Target, a HxlR-like helix-turn-helix family protein from Hyphomicrobiales: MKNTTEPNASSPLLSSTPAFQADPEGEGSCPIREVLDRVGDTWSILVVFNLQTGSLRFNALRRAIEGISQRMLTVTLRSLERDGLVARHVRPTSPPEVTYSLTELGHSLAVPIDVLGQWAVKNREEMRSARSRFDAATED

Starting design, a 76-residue minibinder: PSPEEQEEEDRETAERASRIRSLVEKIEANKEYYFMADTRAKILLNNAKNLARETKNPELKRRLNDLIRRLKKILQ

Computed backbone of the complex, before any changes:
């Protein structure tokens, strides 16, 4: 079990903290980038929000998300399914009924999305002021 | 629809109504810090309106109408 050791973090100039970066299973891409790509995709977020209250069929989702094309919804749902955030369910009726729902993992994604949104709302005026100052300085 | 199909529809509607209520309570408690609160409230309002129109269960219809009223207040 455990491990060990976790020395105090050191300054970035003196060492890159290898003991804190040890991850024997994580030798590939950074999973944070994959999540940022998902939360930065507006269609994905709108699908998540529409599915928070229950499953929906493809056409119900397409009607609920203004402006999404059939192709884009297909791509979005496939990506969310591939990441384990959405589940596709087929009821063996006649004809078969296909619905989409959030998985438990998909429901959990709303928490970090809300934290990021709270930061953005809190700092919106400061960001607007900085942009205005920058724009005024470059008009020369 | 059979009595078994009607009972299953009512269970599904009740579950959706409960999830809507939970999200409404979160938005009511702190709208300013809930990400995309107005967009989410509009989504929930449309969902609640559709469920209220479709259900034949008078208790579920009353619950959904209460949620509709609360969501409209959030959005005004």
């Amino acid at each position: 079990m455990k491990n060990t050791t976790e020395p105090n973090a050191s300054s970035p100039l003196l060492s890159s903290t290898p003991a804190f970066q040890a991850d024997p299973e994580g030798e590939g891409s950074c999973p944070i980038r994959e999540v940022l790509d998902r939360v930065g995709d507006t269609w994905s977020i709108l699908v998540v929000f529409n599915l928070q209250t229950g499953s929906l069929r493809f056409n119900a989702l397409r009607r609920a998300i203004e402006g999404i094309s059939q192709r884009m919804l297909t791509v979005t749902l496939r990506s969310l399914e591939r990441d384990g955030l959405v589940a596709r369910h087929v009821r063996p009726t006649s004809p078969p009924e296909v619905t989409y729902s959030l998985t438990e993992l998909g429901h959990s994604l709303a928490v970090p999305i809300d934290v990021l949104g709270q930061w953005a709302v809190k700092n919106r005026e400061e960001m607007r002021s900085a942009r205005s100052r920058f724009d005024a300085a470059t008009e020369d | 629809p059979s009595p078994e199909e009607q009972e299953e529809e009512d269970r599904e509607t009740a579950e959706r109504a409960s999830r809507i209520r939970s999200l409404v309570e979160k938005i009511e408690a702190n709208k300013e810090y809930y990400f995309m609160a107005d967009t989410r409230a509009k989504i929930l309002l449309n969902n609640a309106k559709n469920l209220a129109r479709e259900t034949k269960n008078p208790e579920l219809k009353r619950r959904l109408n209460d949620l509709i009223r609360r969501l409209k207040k959030i959005l005004q």

The target site includes helical residues around Phe49 and Asn50, a loop from Thr53 to Leu56, and a helical stretch containing Ile113, Asp114, Gly117 and Gln118. The binder's first helix meets the target loop through Arg16, Arg19 and Ile20. Binder loop residues 33 to 36 lie against Phe49 and the Ile113 to Gln118 stretch, and the second helix contributes Arg40, Ile43 and Asn47.

All structures and effects described here are model predictions, untested by experiment. Every substitution is in the binder, and each mutant is compared with the parent sequence, the best design up to that point.

## Mutant 1

What does L23N+F35L do to the starting design?

It is predicted to impair binding severely, and no reliable complex emerges. In the parent, Leu23 only grazes target Gln52 and Thr53, while Phe35 rests on target Phe49, Ile113, Asp114 and Gly117. Leucine may fit that surface poorly, but the polar asparagine could also be responsible.

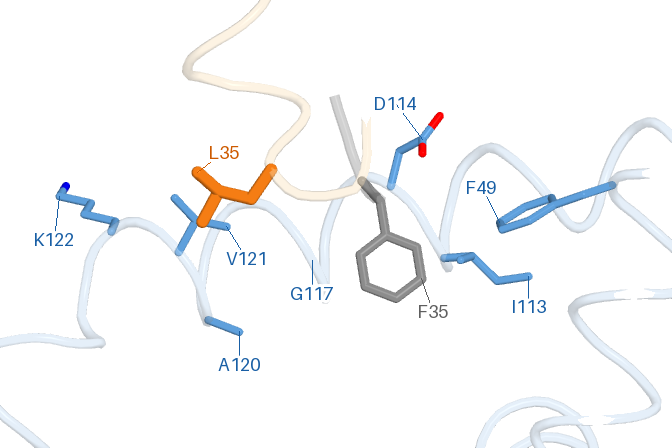
F35L overlaid on the parent's pose near target Phe49, Ile113 and Asp114, with the old side chain gray, the new one orange and target residues blue. In every panel, a dashed line is a polar contact in that particular model; only those that persist from model to model count as bonds in the text.

## Mutant 2

How does R16H+R19Q+M36F+R40N compare with the parent sequence?

This mutant is expected to be a much weaker binder, with no dependable pose. It replaces Arg16 and Arg19, which touch the target loop, and Met36 and Arg40, which lie on target Phe49. Asparagine cannot reproduce Arg40's salt bridge to target Asp114, a plausible cost, though no substitution is isolated.

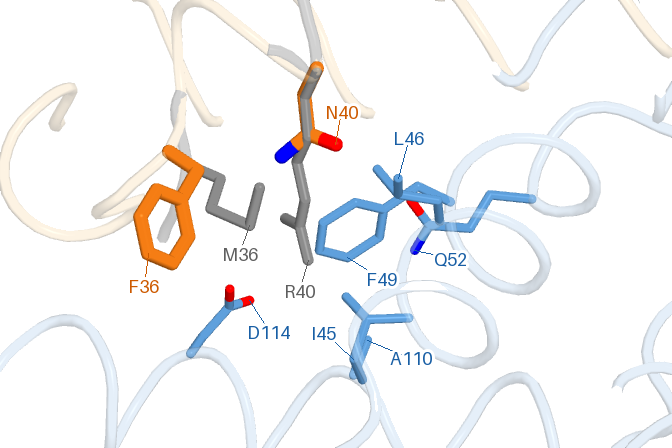
M36F+R40N overlaid on the parent's pose near target Phe49 and Asp114.

## Mutant 3

What happens with R16L alone?

The substitution is expected to reduce affinity. Arg16 packs against target Gly54 and hydrogen-bonds to Ser55, including its backbone. Leucine touches target Thr53 and Gly54, but its side chain cannot form hydrogen bonds. New contacts elsewhere, including a hydrogen bond from binder Arg19 to target His107, do not compensate. A nonpolar group may be ill-suited to this polar loop.

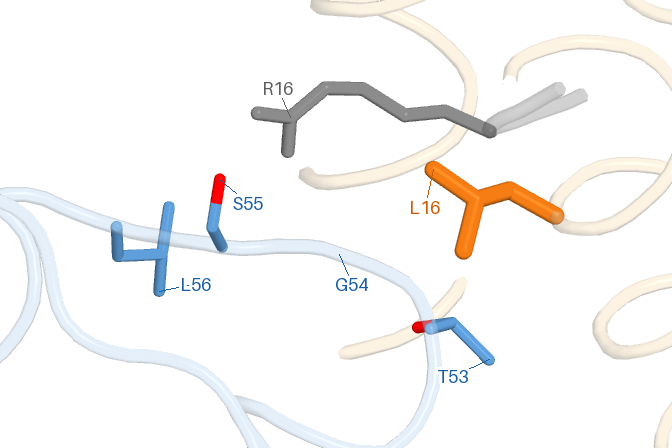
R16L beside target Thr53, Gly54 and Ser55.

## Mutant 4

What is the effect of R16A+R19I+F35I+I43K?

Binding is predicted to be greatly impaired, and the binder has no trustworthy placement. Both arginines facing the target loop become nonpolar, the ring at 35 becomes a branched chain, and a charge replaces Ile43, which lies against target Asn50. Any of these could contribute.

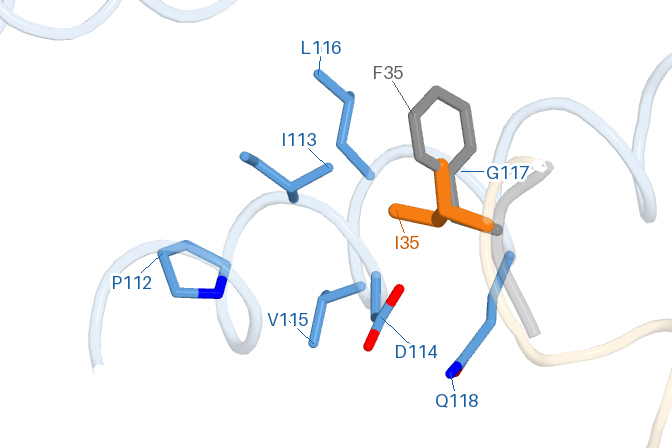
F35I overlaid on the parent's pose near target Ile113, Asp114 and Gly117.

## Mutant 5

How does I27L+F35K fare?

The pair is expected to reduce affinity sharply, leaving the pose unresolved. Binder Ile27 has no steady target contact, so suspicion falls on Lys35, which would bring a charge toward the nonpolar target Phe49 and Ile113. An effect of Leu27 on the binder's fold cannot be excluded.

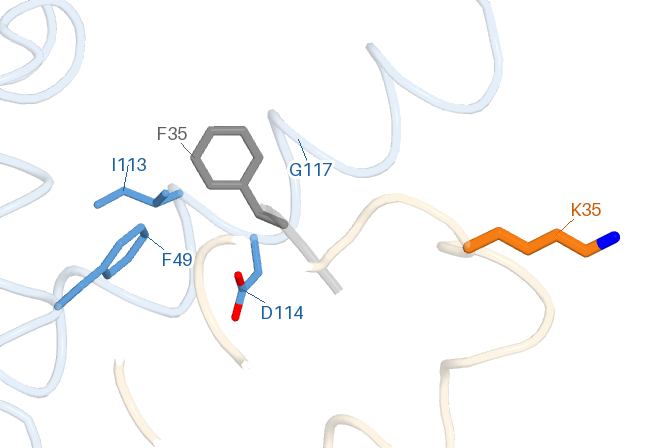
F35K overlaid on the parent's pose near target Phe49, Ile113 and Asp114.

## Mutant 6

What follows from R16E+L23H+F35L+L44A?

A far weaker binder is expected, again without a credible complex. Glu16 reverses the charge beside target Ser55, and Leu35 removes the ring lying on target Phe49. Binder Leu23 and Leu44 only brush the target but may support the helices. F35L is shared with mutant 1, though neither tests it alone.

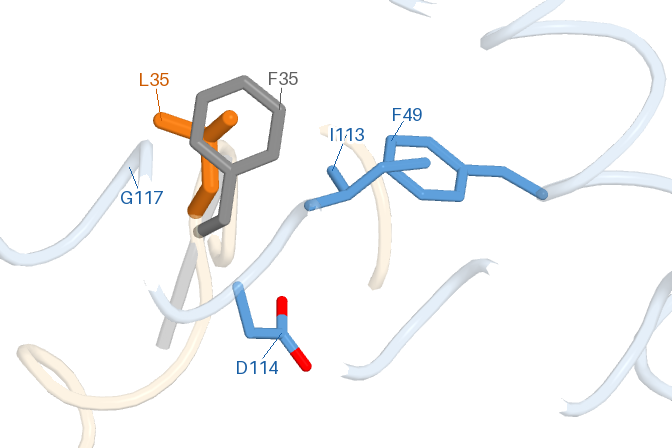
F35L overlaid on the parent's pose near target Phe49, Ile113 and Gly117.

## Mutant 7

How does R16N change the prediction?

It is predicted to improve binding, and the mutant becomes the parent sequence. Asn16 gives up arginine's contacts with target Gly54 and Ser55 and settles against Thr53. Binder Arg19 moves from target Thr53 to His107, Tyr34 gains contact with target Gln118, and Phe35 leaves target Ile113.

Leucine also loses the Ser55 hydrogen bonds, so that loss alone cannot explain mutant 3. A small polar side chain may suit this loop better than a nonpolar one.

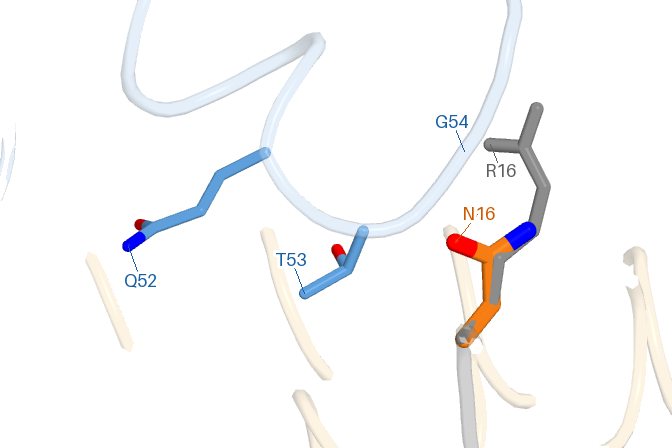
R16N near target Gln52, Thr53 and Gly54, with the old binder overlaid on the new pose.

## Mutant 8

What does Y33Q+N47S do in the Asn16 background?

These substitutions are expected to enhance affinity, and both are carried forward. Gln33, like the tyrosine in this parent, only skims the target around Gln118. Asn47 hydrogen-bonds to target Thr53 and the Asn50 backbone, whereas the shorter Ser47 bonds to Thr53 and its backbone. That close polar fit may help, even though binder Arg19 loses its hydrogen bond to target His107. Neither substitution can be credited separately.

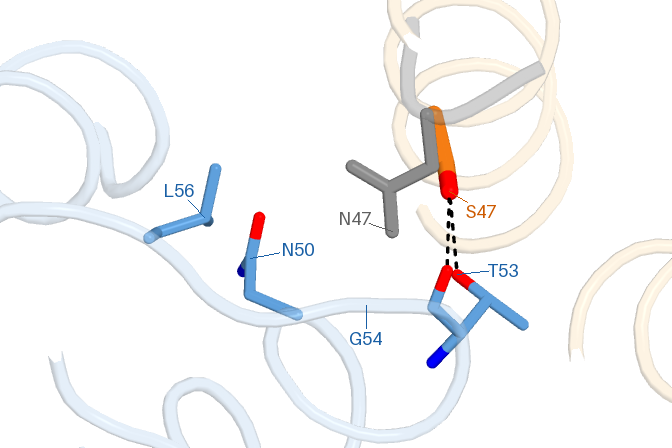
N47S beside target Asn50, Thr53 and Gly54.

## Mutant 9

What happens when S47Q is introduced?

Predicted binding is strongly impaired. Gln47 keeps a hydrogen bond to target Thr53 but exchanges the Thr53 backbone for that of Asn50. Binder Arg19 and Phe35 regain contact with target Thr53 and Ile113, respectively. These contacts do not explain so large a drop; the longer side chain may fit poorly in this particular background.

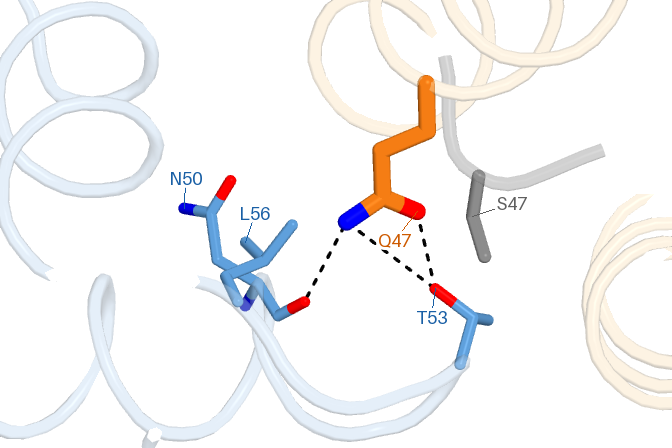
S47Q beside target Asn50, Thr53 and Leu56.

## Mutant 10

What is the effect of the reversion N16R?

The mutant is expected to be a weaker binder. Arg16 recovers its contacts with target Gly54 and Ser55, but binder Ser47 loses its hydrogen bonds to target Thr53, and Arg19 shifts from target His107 to Thr53. Positions 16 and 47 appear coupled: arginine may hold the target loop beyond serine's reach.

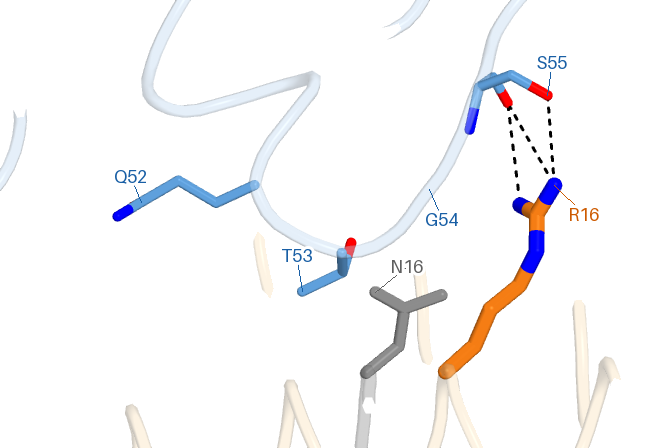
N16R beside target Thr53, Gly54 and Ser55.

## Mutant 11

How does Q33E+F35Y+R40K+I43F perform?

Affinity is expected to fall steeply, and no convincing pose is found. In the parent, Phe35, Arg40 and Ile43 all lie against target Phe49, and Arg40 also bonds to target Gln52 and Asp114. Extra bulk at 35 and 43 may crowd this patch, lysine offers fewer hydrogen-bonding options than arginine, and Glu33 adds a negative charge. Their effects cannot be separated.

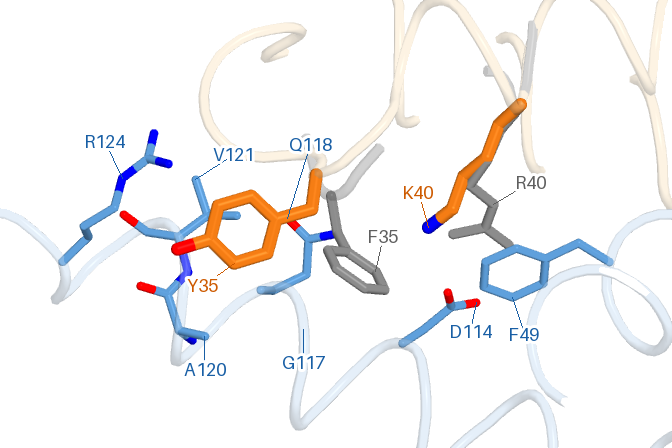
F35Y+R40K overlaid on the parent's pose near target Phe49, Asp114 and Gln118.

## Mutant 12

What results from N16R+Q33M+F35A+S47Q?

The combination is predicted to improve binding and becomes the parent sequence. Met33 packs against target Gln118 and hydrogen-bonds to it through the binder's backbone, where glutamine made only glancing contact. Ala35 gives up the ring's contact with target Phe49 and Gly117, instead touching Ile113 and forming a backbone hydrogen bond to Asp114. Arg16 bonds to the target backbone at Thr53 and Ser55, Arg19 to the Thr53 backbone, and Gln47 to Thr53 and the Asn50 backbone.

N16R and S47Q are each unfavorable alone, so context matters. Alanine may let the binder loop sit closer, or Arg16 and Gln47 may suit each other, but no mutant isolates either explanation.

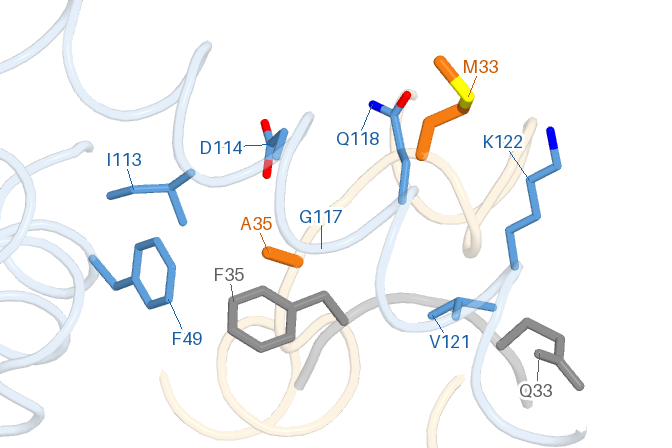
F35A+Q33M near target Phe49, Ile113, Asp114 and Gln118.

## Mutant 13

What does M33G+M36S do to this parent?

It is expected to reduce affinity substantially. Gly33 retains the backbone hydrogen bond to target Gln118 but loses the packing, while Ser36 still touches target Phe49. Binder Ala35 loses its bond to target Asp114, and Arg16 its bond to the Thr53 backbone. The methionines probably supply nonpolar surface and steady the binder loop, which glycine would make more flexible.

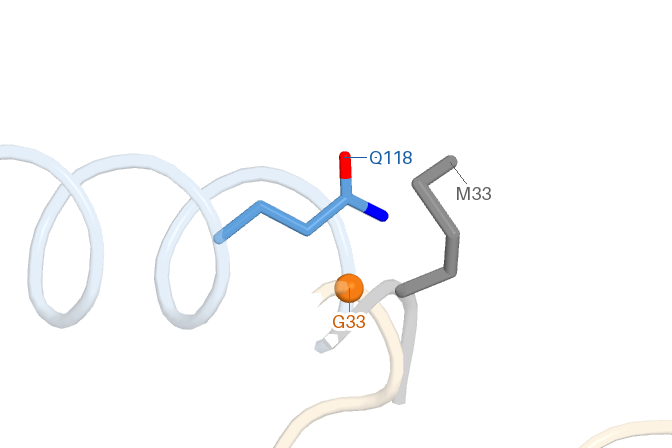
M33G beside target Gln118.

## Mutant 14

How does Q47E compare with the parent sequence?

This single substitution is predicted to impair binding drastically, leaving no reliable pose. Glutamate has nearly the same shape as glutamine but lacks the amide hydrogen-bond donor. It likely cannot bond to the backbone carbonyl of target Asn50, and it would bring a negative charge close to that oxygen and to Thr53.

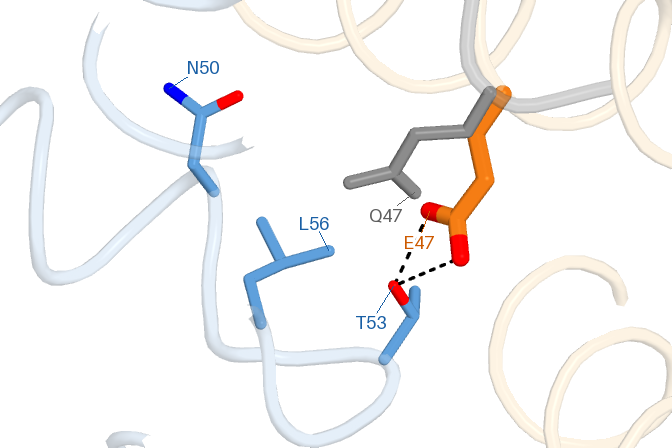
Q47E overlaid on the parent's pose near target Asn50, Thr53 and Leu56.

## Mutant 15

What is the outcome of E12T+R16H?

Weaker binding is expected. Thr12 loses glutamate's salt bridge to target Arg91 and makes no steady contact. His16 packs against and hydrogen-bonds to target Thr53, but no longer reaches Gly54 or Ser55. Either loss could account for the decline.

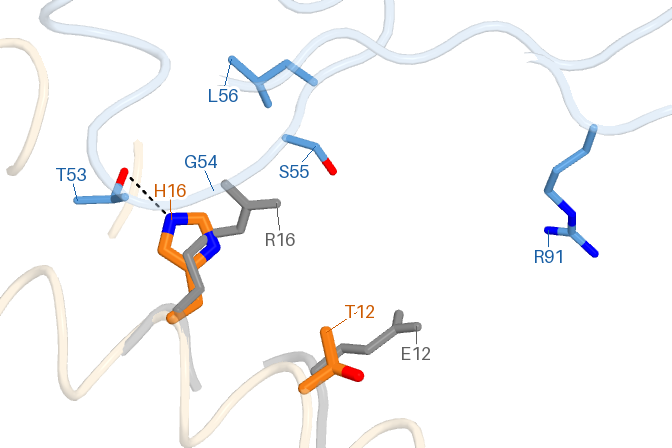
R16H+E12T near target Thr53, Gly54, Ser55 and Arg91.

## Mutant 16

What happens with R16K+M33I?

The mutant is expected to be a much weaker binder. Lys16 keeps the charge but only brushes target Thr53, suggesting that arginine's hydrogen-bonding geometry matters more than charge. Ile33 still packs against target Gln118 but loses the backbone hydrogen bond, and binder Ala35 loses contact with target Ile113 and Asp114. Isoleucine's branching near the backbone may distort the loop, though both substitutions could contribute.

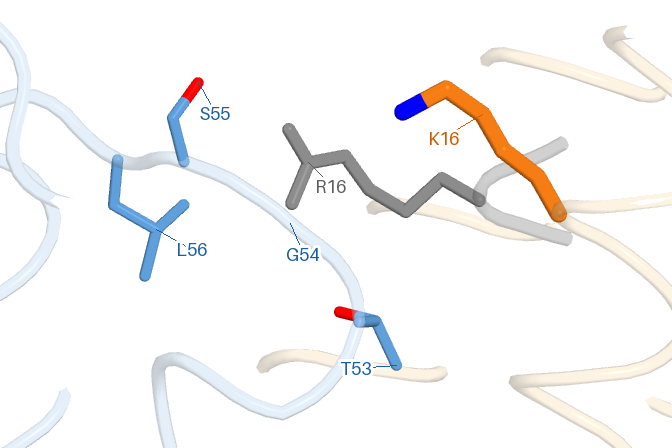
R16K beside target Thr53, Gly54 and Ser55.

## What the target wants

The best design overall is mutant 12: PSPEEQEEEDRETAERASRIRSLVEKIEANKEMYAMADTRAKILLNQAKNLARETKNPELKRRLNDLIRRLKKILQ

It differs from the start by Y33M+F35A+N47Q and is expected to be a much stronger binder, with a confidently modelled interface.

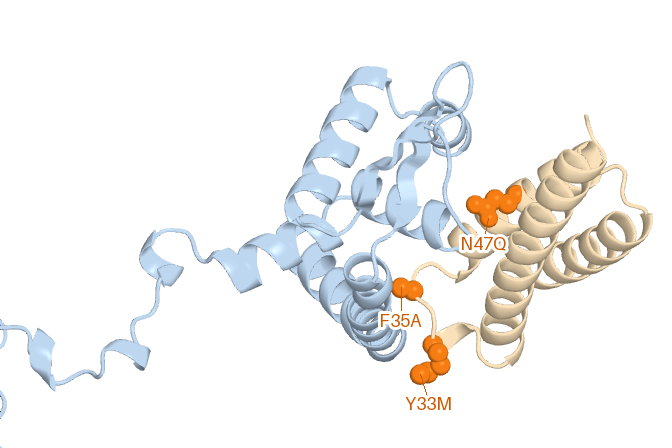
The final complex, with the target pale blue, the binder pale orange and side chains that differ from the start shown as orange spheres.

Along the target's Thr53 to Ser55 loop, the predictions favor polar side chains whose lengths suit one another. The best design uses Arg16, Arg19 and Gln47, with Ile20 packing against target Thr53. Asn16 with Ser47 is a shorter alternative, but swapping either alone for its longer counterpart is unfavorable. Position 47 appears to need a neutral hydrogen-bond donor.

Against target Ile113, Asp114 and Gln118, the favored binder loop combines a flexible, nonpolar Met33 with a small Ala35, both making backbone hydrogen bonds. Binder Met36, Arg40 and Ile43 cover target Phe49, while salt bridges join binder Arg40 to target Asp114 and binder Glu12 to target Arg91. These residues are supported by their contacts and by combined substitutions, so their individual importance is uncertain.

The predictions argue most directly against glutamate at 47 and leucine at 16. Evidence from combinations also discourages lysine or histidine at 16, glycine or isoleucine at 33, leucine, isoleucine, lysine or tyrosine at 35, and replacing Arg40.